Interviewer: The target is a restriction endonuclease domain-containing protein from Cyanobacteriota.

Target sequence: MLLTATDAGQIALEFLMVDWNISEYDREWFTIFNSRLIGECWYIVELGVAGFPDRWFIQVYDTGACDPDYTFISPIRGSDGYVDLIDLPQLVAEVLVSERNSR

Starting minibinder: ETIILTEAESRALIERLREIARANGARTRKELIFDAEGIAQAFYIELPIPGEPPREVGALHARFTPAGTFRVERFELRIPR

Folding the sequences together gives this model.
Amino acid sequence: MLLTATDAGQIALEFLMVDWNISEYDREWFTIFNSRLIGECWYIVELGVAGFPDRWFIQVYDTGACDPDYTFISPIRGSDGYVDLIDLPQLVAEVLVSERNSR
Amino acid sequence: ETIILTEAESRALIERLREIARANGARTRKELIFDAEGIAQAFYIELPIPGEPPREVGALHARFTPAGTFRVERFELRIPR
């Protein structure tokens, strides 16, 4: 089966949306910034919220399966407060709060 | 001694380590490391300890190579399989 970078990107986005139970209304806030074939059998997909520095890196195998252990990286720590998130939908802001605090 | 794993071997080893962790009441954690040398995979097996940081009881750290393989940098396992 030939899995494209675009396919991997969509699979990773769906995985993250399901993982956080994000509604269809809020999915548009999430952006696929990059999807790259890294080896012969897997991609790394970089996801984020446009305008924010937070990033998810999700491994997608050529079978269409996502590795459940994704990596979240942000220069903003949970201890820095949440003022930057005030204009986001509540669920989107809550996801970022939770991810920043779990670091 | 340098150990080189194919992508399939790396995935299979991690899945085996996840099985071992579950059998021993441990949890697993994996993260990607992006640095000047490229991409590394840091996999840990951790025993939860109430009120303390988890105890590391296993690790598999591997650097992804330009050849599409994983070069193992650290592999330790301190629990029975």
């Amino acid at each position: 089966m030939l899995l494209t970078a675009t396919d991997a990107g969509q699979i990773a986005l769906e995985f993250l949306m399901v993982d956080w139970n994000i509604s269809e209304y809020d999915r548009e806030w999430f952006t696929i910034f990059n999807s790259r074939l890294i080896g012969e059998c897997w991609y790394i997909v970089e996801l984020g919220v446009a305008g924010f520095p937070d990033r998810w890196f999700i491994q997608v195998y050529d079978t269409g399966a996502c590795d459940p252990d994704y990596t979240f990286i942000s220069p903003i720590r949970g201890s820095d407060g949440y003022v930057d998130l005030i204009d986001l939908p509540q669920l989107v802001a809550e996801v970022l709060v939770s991810e920043r605090n779990s670091r | 001694e340098t150990i080189i794993l194919t992508e399939a071997e790396s995935r299979a080893l991690i899945e085996r380590l996840r099985e071992i962790a579950r059998a021993n009441g441990a949890r697993t954690r994996k993260e990607l490391i992006f640095d000047a040398e490229g991409i590394a995979q840091a996999f840990y097996i951790e025993l939860p300890i109430p009120g303390e940081p988890p105890r590391e009881v296993g690790a598999l750290h591997a650097r992804f190579t330009p050849a599409g393989t994983f070069r193992v940098e650290r592999f330790e396992l301190r629990i029975p399989r």

All structures and effects here come from computation, not experiment.

What does I14N, in the binder's first helix, do?

Designer: It ranks about the same, so the baseline stays. Isoleucine has no steady target contact, and asparagine only grazes the target's D67.

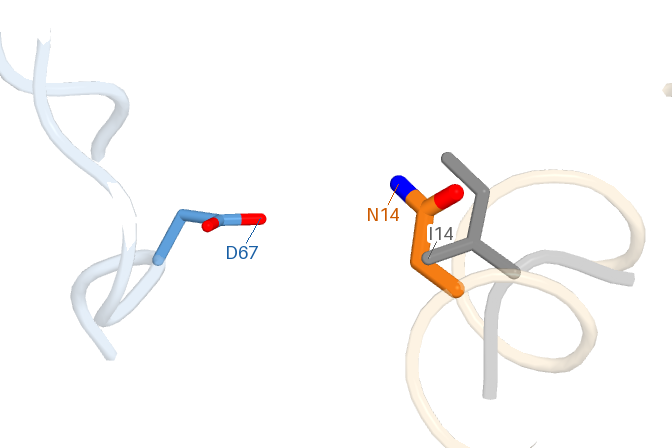
I14N beside target D67, with the old side chain gray, the new one orange and the target blue. Each close-up shows one of several predicted models, with close polar atoms joined by dashes; the description keeps to bonds found in a majority of the models.

Interviewer: And F70W, in strand 5?

Designer: It ranks better and becomes the baseline. Both rings rest against the target's W42, which binder I39 now reaches too, although binder Q41 loses its hydrogen bond to target Q59. The larger ring may cover W42 more fully.

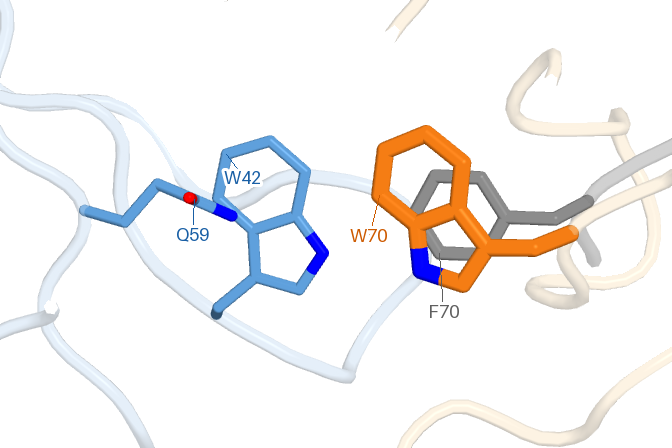
F70W with target W42 and Q59.

Interviewer: What about E7D and R11K in helix 1, with L32V in strand 2?

Designer: They are predicted to destabilize the complex greatly. In the baseline, E7 meets target C41 and W42, R11 meets target Y61, and L32 meets target Q59. Each replacement is shorter and may fail to reach, but the mutant cannot be placed reliably.

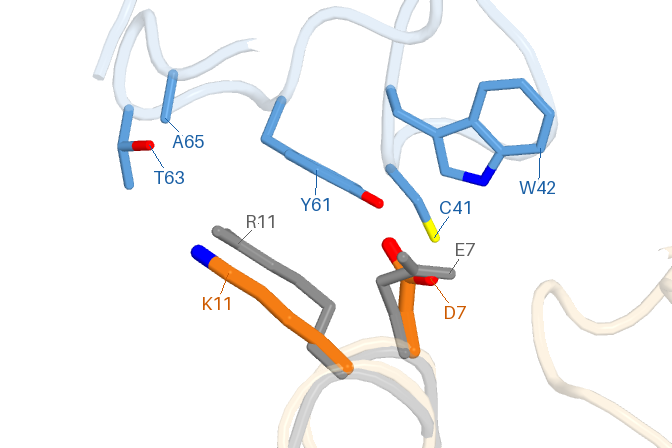
E7D and R11K overlaid on the earlier pose, with target C41, W42, Y61, T63 and A65.

Interviewer: How does S10Q, in helix 1, fare?

Designer: It ranks worse and is dropped. Neither side chain touches the target consistently, so the contacts don't explain why.

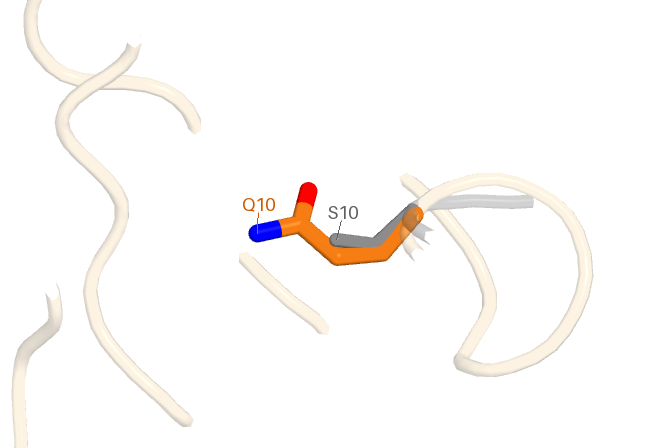
S10Q, with no target residue near enough to draw.

Interviewer: Suppose S10Q comes with I14L and W70F.

Designer: That combination is predicted to stabilize the complex, and all three carry forward. Q10 now hydrogen-bonds to target Y61, L14 brushes target Y61 and D67, and F70 still lies against target W42. Binder E7 also gains contacts with target Y61 and the D62 backbone. Since S10Q hurt alone and tryptophan previously beat phenylalanine, context seems to matter, though nothing isolates I14L.

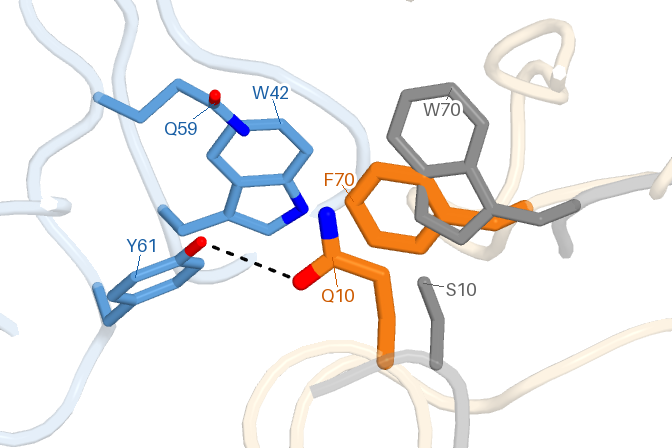
W70F and S10Q with target W42, Q59 and Y61.

Interviewer: What happens with E7H plus F34S, in strand 2?

Designer: The mutant ranks far worse, with no dependable placement. E7 had touched target W42, Y61 and D62, while F34 lay against target F57. Serine cannot replace an aromatic surface, but either mutation could be responsible.

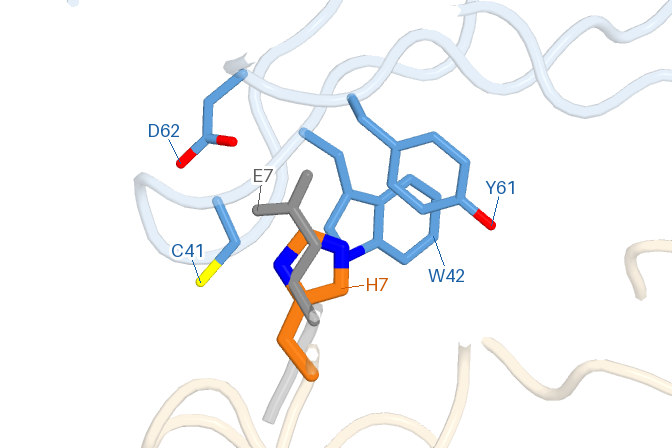
E7H with target C41, W42, Y61 and D62.

Interviewer: And E7F alone?

Designer: It is expected to hurt badly. The ring contacts target C41, W42 and Y61, but cannot make glutamate's hydrogen bond to the target's D62 backbone. Binder Q10 also loses its bond to Y61. This suggests that polar contacts here outweigh any repulsion between E7 and D62.

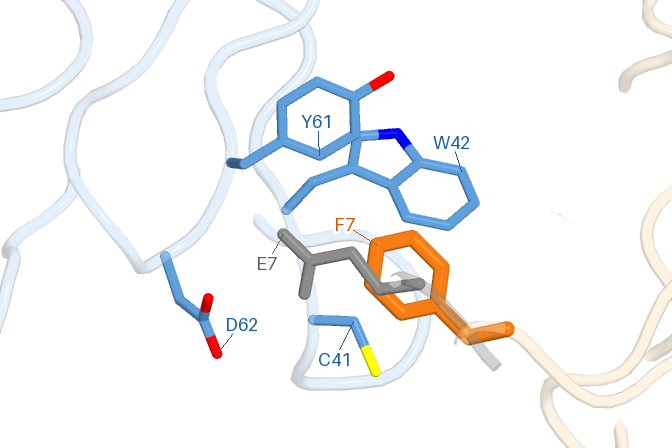
E7F with target C41, W42, Y61 and D62.

Interviewer: What about I4T, in strand 1?

Designer: The ranking is essentially unchanged, and the baseline keeps isoleucine. Neither residue makes a lasting contact with the target.

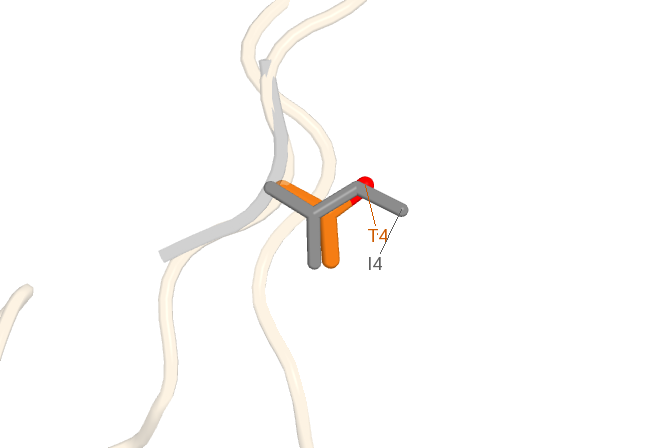
I4T, with no target residue within drawing range.

Interviewer: How about K30M in strand 2 with Q41R in strand 3?

Designer: They rank far worse. Methionine keeps the contact with target D69 and the backbone bond to target T71, but loses lysine's hydrogen bond to target Q59 and salt bridge to target D67. R41 bonds to Q59, which Q41 only skimmed, while binder E7 loses its bond to target D62. Lost polarity at 30 is one plausible cause, and arginine's bulk is another.

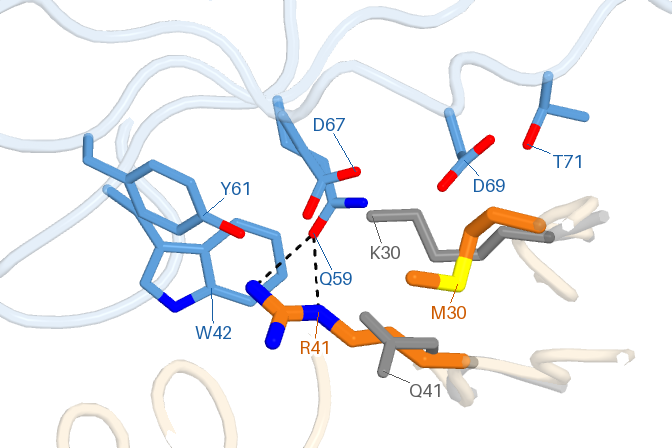
K30M and Q41R with target W42, Q59, Y61, D67, D69 and T71.

Interviewer: And Q10H with K30E?

Designer: They are predicted to destabilize the complex severely, leaving its arrangement uncertain. Glutamate would put a negative charge where lysine met the target's acidic D67 and D69, so repulsion is likely. Replacing Q10, which bonded to target Y61, may contribute.

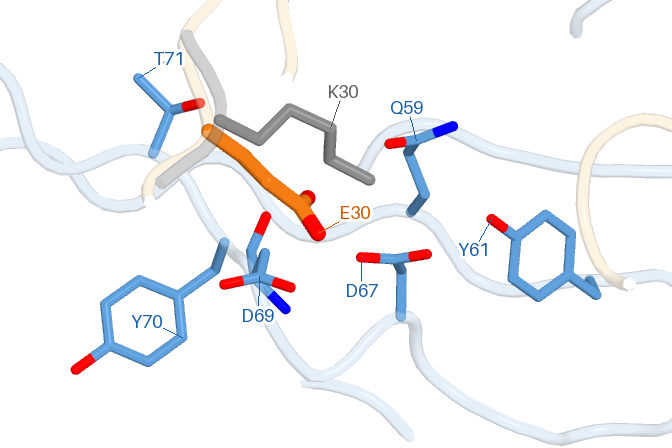
K30E overlaid on the earlier pose, with target Q59, Y61, D67, D69, Y70 and T71.

Interviewer: What do E7H, T28R and Q41H do together?

Designer: They rank far worse. In strand 2, R28 replaces threonine's hydrogen bond to target D69 with a salt bridge, and H41, like glutamine, hardly reaches target Q59. H7 touches only target C41, giving up W42, Y61 and D62. That echoes E7F, making position 7 the likeliest cause.

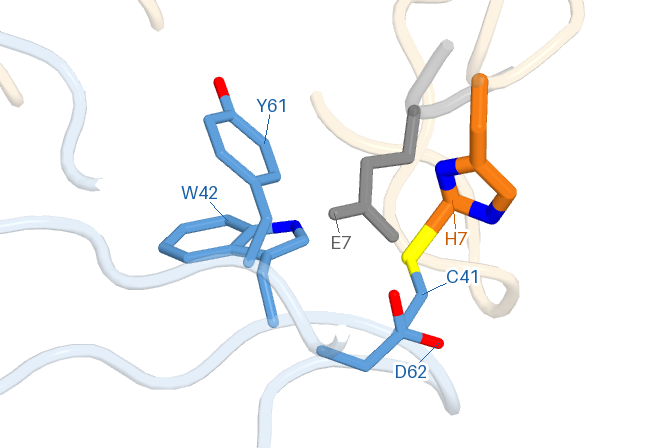
E7H with target C41, W42, Y61 and D62.

Interviewer: What about R18K in helix 1, L32M, and F64H in strand 4?

Designer: They are expected to hurt greatly, and no trustworthy pose emerges. R18 had bridged target D67 and D69, which lysine may do less well. L32 sat against target I44, Q59 and T71, and F64 against target W42 and I44, a nonpolar patch that may suit histidine poorly. The effects can't be separated.

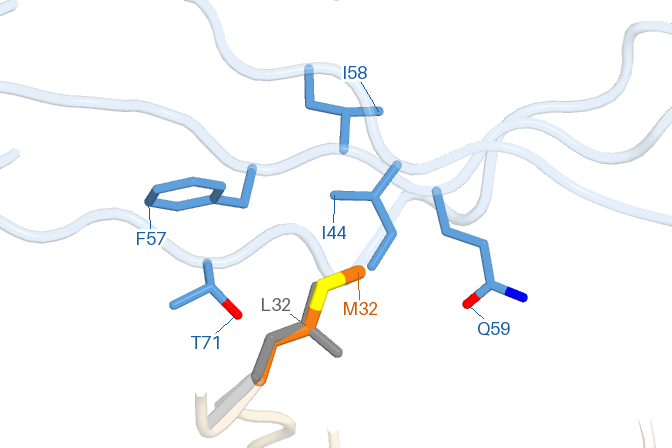
L32M with target I44, F57, I58, Q59 and T71.

Interviewer: And T28H with L32W?

Designer: This mutant ranks worse. H28 preserves the hydrogen bond to target D69. W32 keeps the backbone bond to target T71 but trades packing there for target W42, while binder E7 loses target D62. The bulky ring may shift the fit.

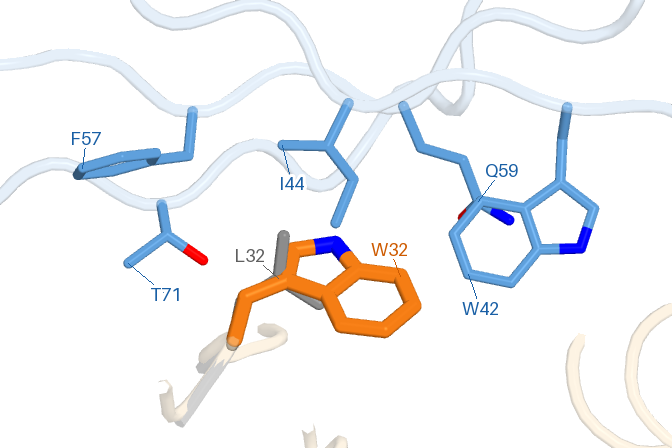
L32W with target W42, I44, F57, Q59 and T71.

Interviewer: How do K30Q and F64I fare?

Designer: They are expected to help, and both join the baseline. Q30 gives up the salt bridge to target D67 and the backbone bond to target T71, but still hydrogen-bonds to target Q59 and adds a bond to the target's D69 backbone. I64 stays on target W42 while losing I44. Positive charge at 30 therefore looks dispensable, though neither mutation can take sole credit.

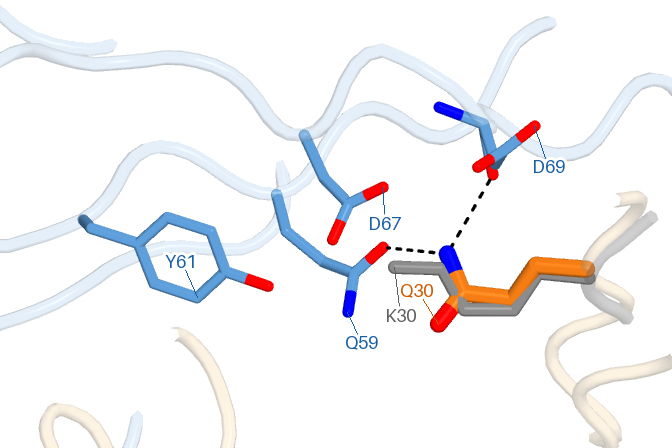
K30Q with target Q59, Y61, D67 and D69.

Interviewer: What does I39R, in strand 3, do?

Designer: It is predicted to destabilize the complex strongly. Isoleucine nestles against target R36 and I44. Arginine touches target I38 instead and brings its positive charge near R36, probably adding repulsion to the lost packing.

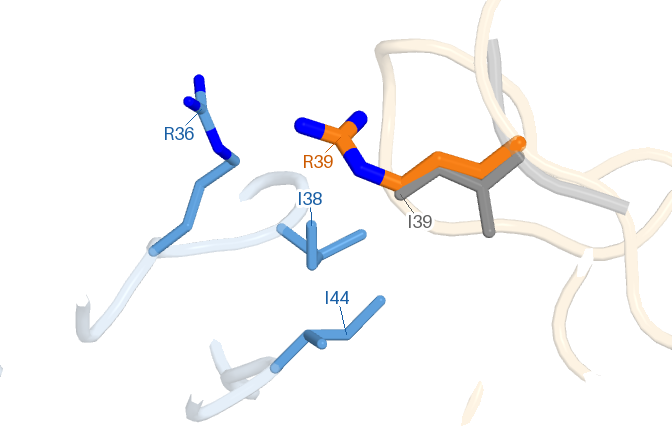
I39R with target R36, I38 and I44.

Interviewer: And R11G, Q30H and I39E?

Designer: They rank far worse. E39 forms a salt bridge with target R36, and H30 adds a hydrogen bond to target D67. However, position 39 leaves target I44, and glycine removes R11's packing against target Y61 and salt bridge to target D62. Those losses seem to outweigh the new bonds.

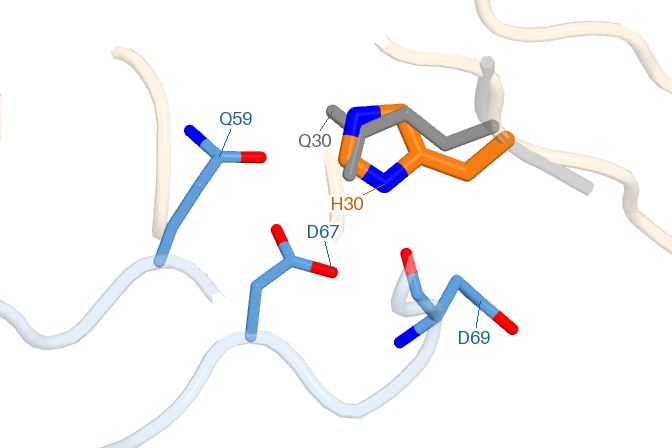
Q30H with target Q59, D67 and D69.

Interviewer: Which design comes out best overall?

Designer: The one carrying S10Q, I14L, K30Q and F64I. It ranks far better than the start, and its interface is predicted with confidence.

Final sequence: ETIILTEAEQRALLERLREIARANGARTRQELIFDAEGIAQAFYIELPIPGEPPREVGALHARITPAGTFRVERFELRIPR

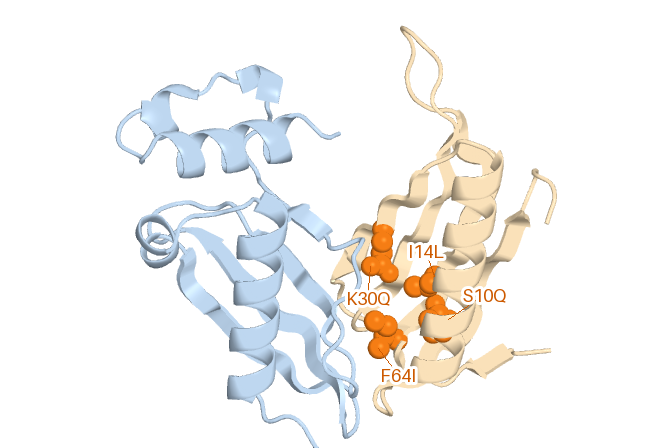
The final complex, with the target pale blue, the binder pale orange and side chains that differ from the start as orange spheres.

Interviewer: So what does this target want from a binder?

Designer: The predictions favor nonpolar side chains over the target's strands: binder L32 and I39 on target I44, F34 on target F57 and I73, and I64 plus an aromatic residue at 70 on target W42. Backbone hydrogen bonds join binder L32 to target T71 and binder G68 to target W42.

Around that patch, they favor polar side chains, mostly long ones: glutamate at 7 against target W42, arginine at 11 for target Y61 and D62, arginine at 18 for target D67 and D69, threonine at 28 for D69, and a residue at 30 that can hydrogen-bond to target Q59.

They disfavor phenylalanine at binder position 7 and arginine at 39. With less certainty, since these mutations came in groups, they also disfavor shortening 7, 11 or 18, replacing leucine at 32, removing the ring at 34, and putting an acidic or nonpolar residue at 30.